User: The target is an Inovirus Gp2 family protein from Psychrobacter, possibly a single domain of it: MRKQTKESSIKLNGKTLPVNTWGGKKGCYVEILEGIDDQMTTMLSHHDKVLMVRLDVHVHDRLADNEIMTDFIDRMRRWACGKYKKNKRLGYIWCRELSTDKGLHYHLVLLLNGNEVKSHYYVLEKAKQIAAHHAHRGYERVPHFGDDPMSMMIDRDIAGDYERAFEWASYLAKTRSKDNKHRSDKANNYQTSRIKPRLNEHGDIFKSGDDYKKAIAAKASRSKQTLPKTTATDKPLRMMTDAERQLPLFG

The starting minibinder is: VDAEIAEVERQIRALDEATERVLDAFFLGKPPFRASDLPFKFERIDRAIADAKGSGDREAAMFAVIAALQEQKVDLYDRLGRLERERRR

Here is the predicted structure of the unmutated complex.
């Protein structure tokens, strides 16, 4: 039996994290909450900023397996990694739900390198492209953002960012509407990415700017000026200036 | 039929690229997108760009052009489906 919680918070890995249980009226699957925390922590071990985007993907009510979502994720990952040349990973969590109002659909959380992906609209437009091109696979309507805000930027070093994003993502873990009727065989009603975390010199998960500063200092002390300073070969996208925001969009 | 399918596929790819360029102009300050940058003409897109040039709302203008690009892609995917069914007869 899958463990649930109705508490407004959960303890995971020494952290107390808020959970959207609607004041105890909605249960959340602990297994899914653990997966969300695992992949959020993992992505932040690789990137000091992570962009979290929630999408809803609607599919034909009679689809019995998750192959459409497996294909969607693979195409999204290939695009993200191709567009942002040094991004070798796409974090994700999805849940399959069935309701009388919405039919069969997936709630999806995507986790991207926030230093490279500055706008959730790139993610939405790619999702729309995939659904339109592969409509024969059973997409029912245009993918759309799941809720307000449409995305959250998580800075590893800003207090509260992680907790707010975790609470927002915990919506996926709610027990209500998880599809147990239309899926076939052993198809799960949720899945997460399985990205492995970056580890510091002590074998612990890389968690903060303090770990980064320690890593830089350790490299400098081991090798004076001869230590190669590895700069990322792809540069983060810069913020537009106010003047650039006034430029015409169309010629 | 095969030549027609290839042409529709080329048009879809160009519209996908145009969508990304509109986003790049808005979010990254890249050069403006022009209707002449497309290797073909669609009146829906030309009209949307002309209307967007007169807009004082950059964000609304971006979304209006992206919507026109999406609508045109839907028409092309519908045509592609018909052509692929014809080829299989």
């Amino acid at each position: 039996m899958r463990k649930q919680t109705k508490e407004s918070s959960i303890k995971l890995n020494g952290k107390t994290l808020p959970v959207n249980t609607w004041g105890g009226k909605k249960g959340c699957y602990v297994e899914i909450l653990e997966g969300i925390d695992d992949q959020m922590t993992t992505m932040l071990s690789h990137h000091d900023k992570v962009l979290m985007v929630r999408l809803d993907v609607h599919v034909h009510d009679r689809l019995a397996d998750n192959e459409i979502m497996t294909d969607f994720i693979d195409r999204m990952r290939r695009w993200a990694c191709g567009k942002y040349k040094k991004n070798k990973r796409l974090g994700y969590i999805w849940c399959r739900e069935l309701s009388t109002d919405k039919g069969l659909h997936y709630h999806l959380v995507l986790l991207l390198n926030g230093n490279e992906v500055k706008s959730h609209y790139y993610v939405l437009e790619k999702a729309k492209q995939i659904a339109a091109h592969h409509a024969h696979r059973g997409y029912e309507r245009v993918p759309h953002f799941g809720d307000d805000p449409m995305s959250m930027m998580i800075d590893r070093d800003i207090a509260g960012d992680y907790e707010r994003a975790f609470e927002w993502a915990s919506y996926l873990a709610k027990t209500r509407s998880k599809d147990n009727k239309h899926r076939s065989d052993k198809a799960n009603n949720y899945q997460t990415s399985r990205i492995k975390p970056r580890l510091n010199e002590h074998g612990d998960i890389f968690k903060s700017g303090d770990d980064y500063k320690k890593a830089i200092a350790a490299k400098a002390s081991r090798s004076k000026q001869t230590l190669p300073k590895t700069t990322a070969t792809d540069k983060p996208l810069r913020m537009m200036t106010d003047a650039e925001r006034q430029l015409p969009l169309f010629g | 039929v095969d030549a027609e399918i290839a042409e529709v596929e080329r048009q879809i790819r160009a519209l996908d690229e145009a969508t990304e360029r509109v986003l790049d102009a808005f979010f990254l300050g890249k050069p403006p997108f022009r209707a002449s940058d497309l290797p073909f003409k669609f009146e829906r897109i030309d009209r949307a760009i002309a209307d967007a040039k007169g807009s004082g709302d950059r964000e609304a203008a971006m979304f209006a052009v992206i919507a026109a690009l999406q609508e045109q892609k839907v028409d092309l995917y519908d045509r592609l489906g018909r052509l692929e069914r014809e080829r299989r007869r």

How does it sit on the target?

Expert: The structures and binding outcomes here are all computed, not measured. The binder's first and third helices lie against a target helix running through Tyr121, Tyr122 and His133. The target's C-terminal tail, ending in Leu249, Phe250 and Gly251, meets a binder loop and parts of all three helices. Each design is compared with the parent sequence, meaning the best so far.

User: What does D16N do?

Expert: Asp16, in the binder's first helix, rests against target Gln129. Predicted binding is essentially unchanged, so the parent sequence stays. Asn16 keeps that contact, suggesting the charge matters little. Elsewhere, binder Tyr77 loses its hydrogen bond to target His133.

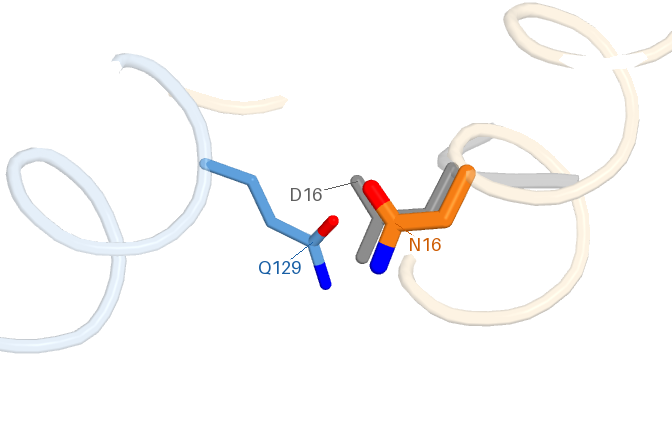
D16N beside target Gln129, with the old side chain gray, the new one orange and target residues blue. Each close-up shows one of several predicted models, with close polar atoms joined by dashes; the discussion ignores those that don't recur across predictions.

User: What about D24F, G29L and K53H together?

Expert: Asp24 in the first helix hydrogen-bonds to target Tyr122, and loop residue Gly29 grazes target Met240 and Leu247. Lys53 in the second helix contacts target Phe250 and hydrogen-bonds to the Gly251 backbone. This design is predicted to bind worse and has no reliable placement. Lost hydrogen bonds could be responsible, but no single substitution can be blamed.

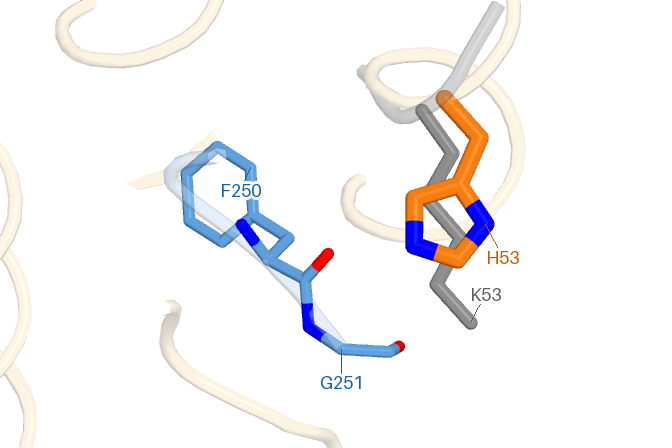
K53H overlaid on the parent pose, with target Phe250 and Gly251.

User: And F33K?

Expert: Phe33, in the binder's loop, lies against target Phe250 and pairs its backbone with those of Leu249 and Gly251. The prediction is weaker binding, with the pose uncertain. Lysine can make the same backbone bonds, so the missing ring may be what matters.

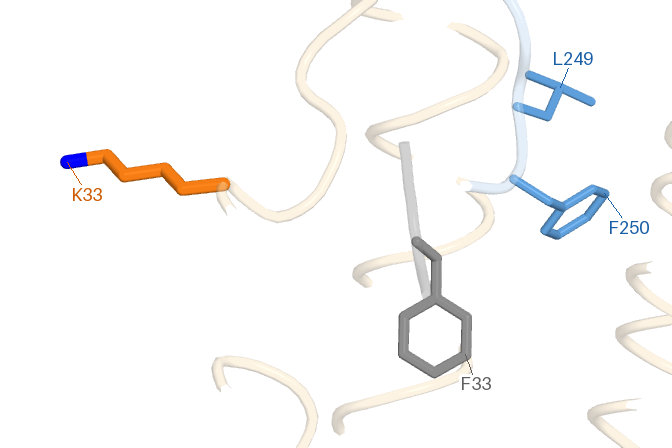
F33K overlaid on the parent pose, with target Leu249 and Phe250.

User: How do D16S, A25F and F27Q fare?

Expert: All lie in the first helix, where Asp16 touches target Gln129, Ala25 meets target Leu249, and Phe27 covers target Ser119, Tyr121 and Tyr122. The combination is predicted to bind more weakly. Its contacts are unresolved, though losing an aromatic surface or crowding the tail could contribute.

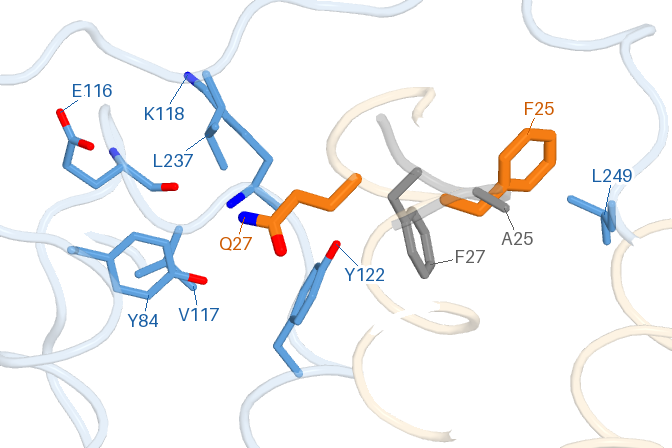
A25F and F27Q overlaid on the parent pose, with target residues including Lys118, Tyr122 and Leu249.

User: What happens with I66L, Q70D and K73R?

Expert: Along the third helix, Ile66 brushes target Glu125, Gln70 rests on target Lys128, and Lys73 just reaches target Gln129. This design is predicted to bind more tightly and becomes the parent sequence. Asp70 forms a salt bridge with Lys128, although it also sits near the like-charged Glu125. Arg73 settles against Gln129, while Leu66 remains marginal. The salt bridge and closer packing may both help, but their effects cannot be separated.

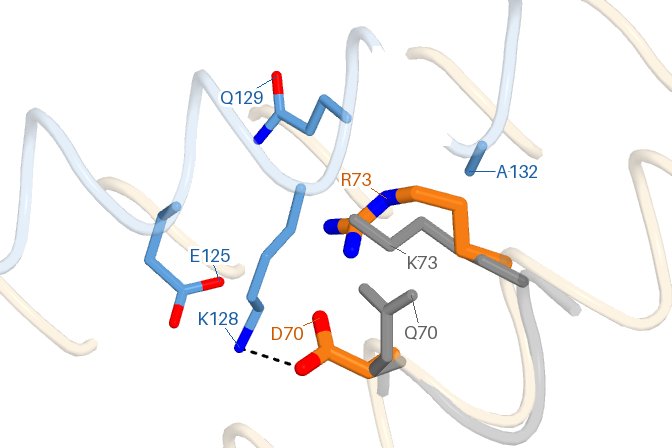
Q70D and K73R with target Glu125, Lys128, Gln129 and Ala132.

User: What about D16S, V22W and F27V?

Expert: In the first helix, Asp16 meets target Gln129, Val22 touches target Phe250, and Phe27 lies on target Ser119 and Tyr121. Predicted binding is worse, and no dependable pose emerges. Tryptophan may be too large beside Phe250, or valine too small to replace the ring.

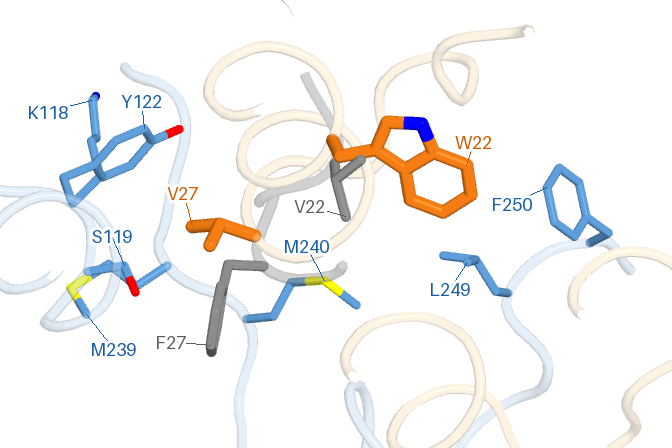
F27V and V22W with target residues including Ser119, Tyr122 and Phe250.

User: And F63R?

Expert: Phe63, in the third helix, sits against target Tyr121. With arginine there, the design is predicted to bind far more tightly, and the substitution is carried forward. Arg63 still contacts Tyr121, which gains a hydrogen bond from binder Glu59 and packing from binder Met62. Binder Asp70 loses both its salt bridge and its close approach to target Glu125. A flexible side chain plausibly lets its neighbours fit better around the tyrosine.

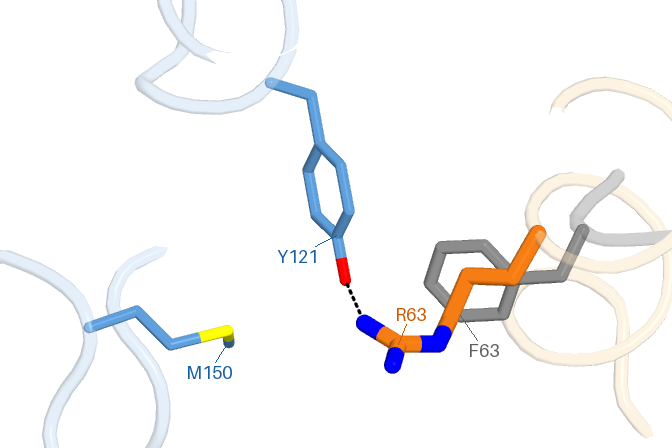
F63R with target Tyr121 and Met150.

User: What does F26T do?

Expert: Phe26, in the first helix, leans on target Leu249. The threonine version is predicted to bind better and takes over as the parent sequence. Thr26 touches the same leucine, so the contacts alone do not explain the gain. A smaller residue may accommodate the tail more easily.

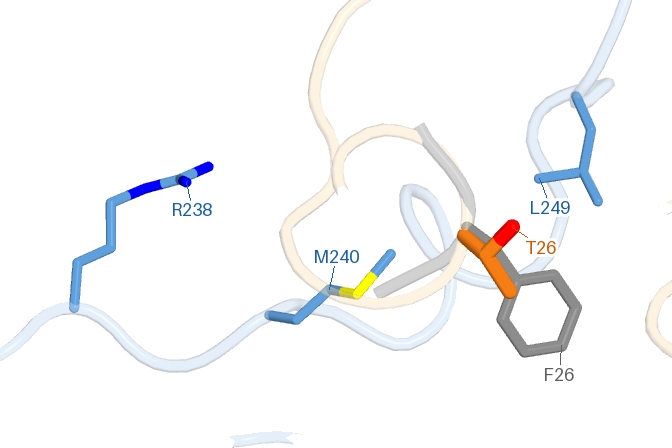
F26T with target Arg238, Met240 and Leu249.

User: How about L23A?

Expert: Leu23, in the first helix, nestles among target Tyr121, Tyr122 and Glu125. Much weaker binding is predicted, and the binder cannot be placed with confidence. Alanine is probably too short to fill that space against the tyrosine rings.

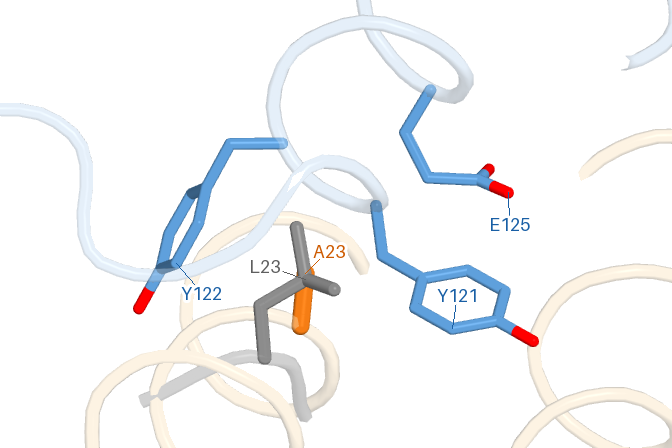
L23A overlaid on the parent pose, with target Tyr121, Tyr122 and Glu125.

User: What of D24L, R58F and R63W?

Expert: Asp24 hydrogen-bonds to target Tyr122. In the third helix, Arg58 contacts target Arg245 and Leu249 and hydrogen-bonds to the Leu247 backbone, while Arg63 meets target Tyr121. The design is predicted to bind far worse, with no trustworthy pose. Leucine and phenylalanine cannot supply those side-chain hydrogen bonds, a possible cause that this combination does not isolate.

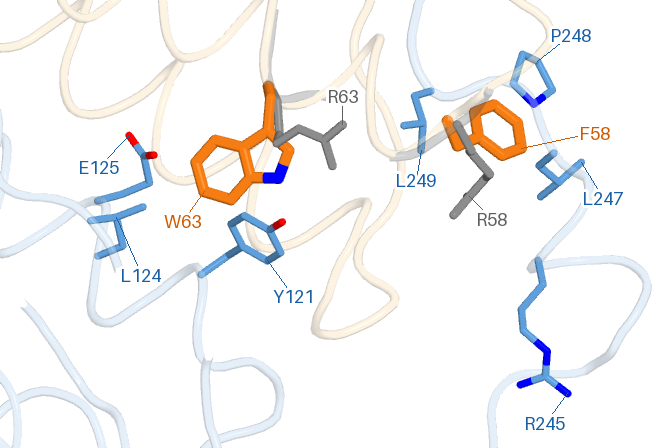
R58F and R63W overlaid on the parent pose, with target residues including Tyr121, Arg245 and Leu247.

User: And Y77F?

Expert: Tyr77, in the third helix, rests on target Ala132 and His133. Predicted binding stays about level, and the parent sequence keeps tyrosine. Phe77 holds both contacts, suggesting the hydroxyl is dispensable. Elsewhere, binder Asp16 gains a hydrogen bond to His133, and binder Arg73 loses its packing against target Gln129.

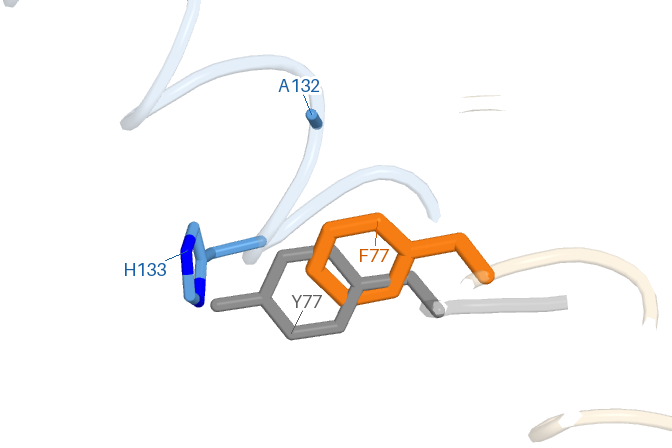
Y77F with target Ala132 and His133.

User: What happens with F33W, R34V and L66F?

Expert: Phe33 pairs with the target tail's backbone and touches Phe250, its loop neighbour Arg34 meets target Gly251, and Leu66 now rests on target Glu125. Together the substitutions give much weaker predicted binding. The pose is uncertain, so a disturbed loop or crowding by the larger rings is only a guess.

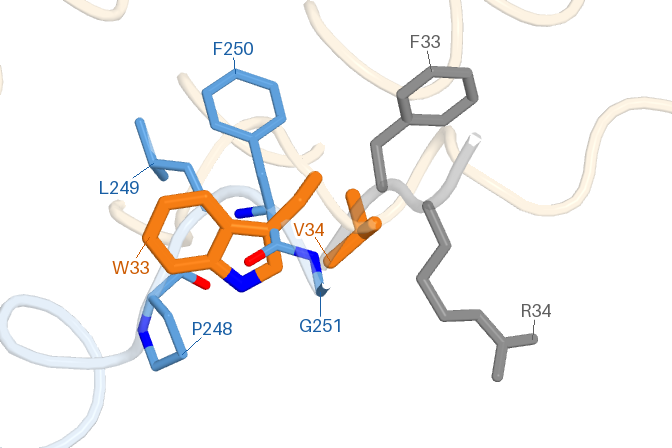
F33W and R34V overlaid on the parent pose, with target Pro248 through Gly251.

User: What does R34Y do by itself?

Expert: Arg34 lies against Gly251, the end of the target chain shown. This design is predicted to bind far more weakly. Tyr34 finds no consistent partner, binder Pro32 loses its contact with target Pro248, and binder Asp70 loses its contact with target Lys128. Arginine's positive charge may suit the terminal carboxylate, though that is an inference.

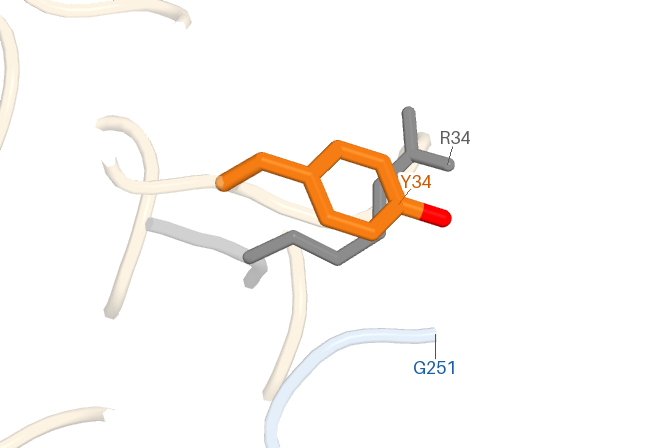
R34Y with target Gly251.

User: How about T26Y?

Expert: Thr26 touches target Leu249. With tyrosine, the design is expected to bind worse. The contact persists, but both aromatic residues tried here trail threonine, which suggests that a bulky ring fits poorly.

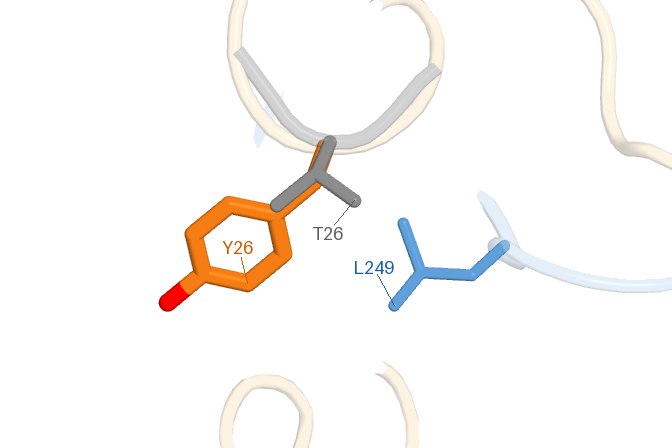
T26Y with target Leu249.

User: And D24L alone?

Expert: Asp24 hydrogen-bonds to target Tyr122. Predicted binding is far worse, and the placement becomes unreliable. Leucine cannot make that bond, and every design replacing Asp24 with a nonpolar residue falls behind, so the polar contact probably matters.

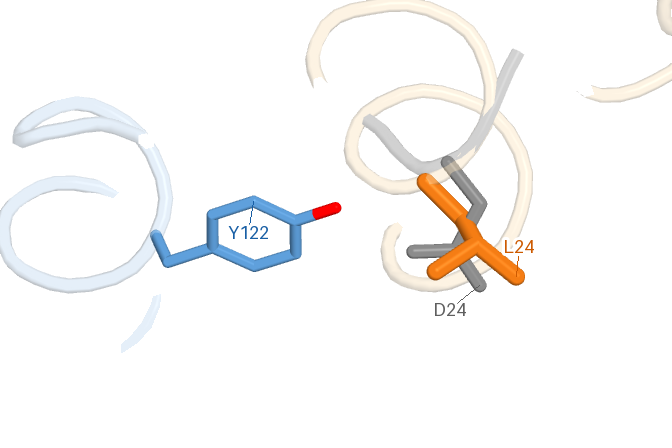
D24L overlaid on the parent pose, with target Tyr122.

User: Which design is best overall, and what does this target want from a binder?

Expert: The best carries F26T, F63R, I66L, Q70D and K73R. It has a confidently modelled interface and is predicted to bind far more tightly than the start: VDAEIAEVERQIRALDEATERVLDATFLGKPPFRASDLPFKFERIDRAIADAKGSGDREAAMRAVLAALDEQRVDLYDRLGRLERERRR

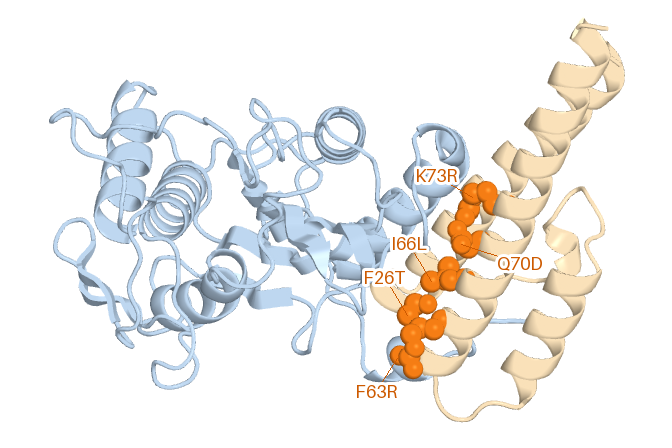
The final complex, with the target pale blue, the binder pale orange and side chains differing from the start as orange spheres.

Around target Tyr121 and Tyr122, the predictions favor a substantial hydrophobic side chain at binder Leu23, a hydrogen-bond acceptor at Asp24, and arginine over phenylalanine at position 63. At the target's tail, they favor the binder's aromatic Phe33, positively charged Arg34 and compact Thr26. Binder Leu66, Asp70 and Arg73 are supported only as a group. Its Phe27, Lys53 and Arg58 look worth keeping, though they change only in combinations, while positions 16 and 77 tolerate conservative substitutions.

The predictions argue against shrinking binder Leu23 to alanine, making Asp24 nonpolar, putting lysine at position 33, or placing aromatic rings at position 26 or tyrosine at position 34.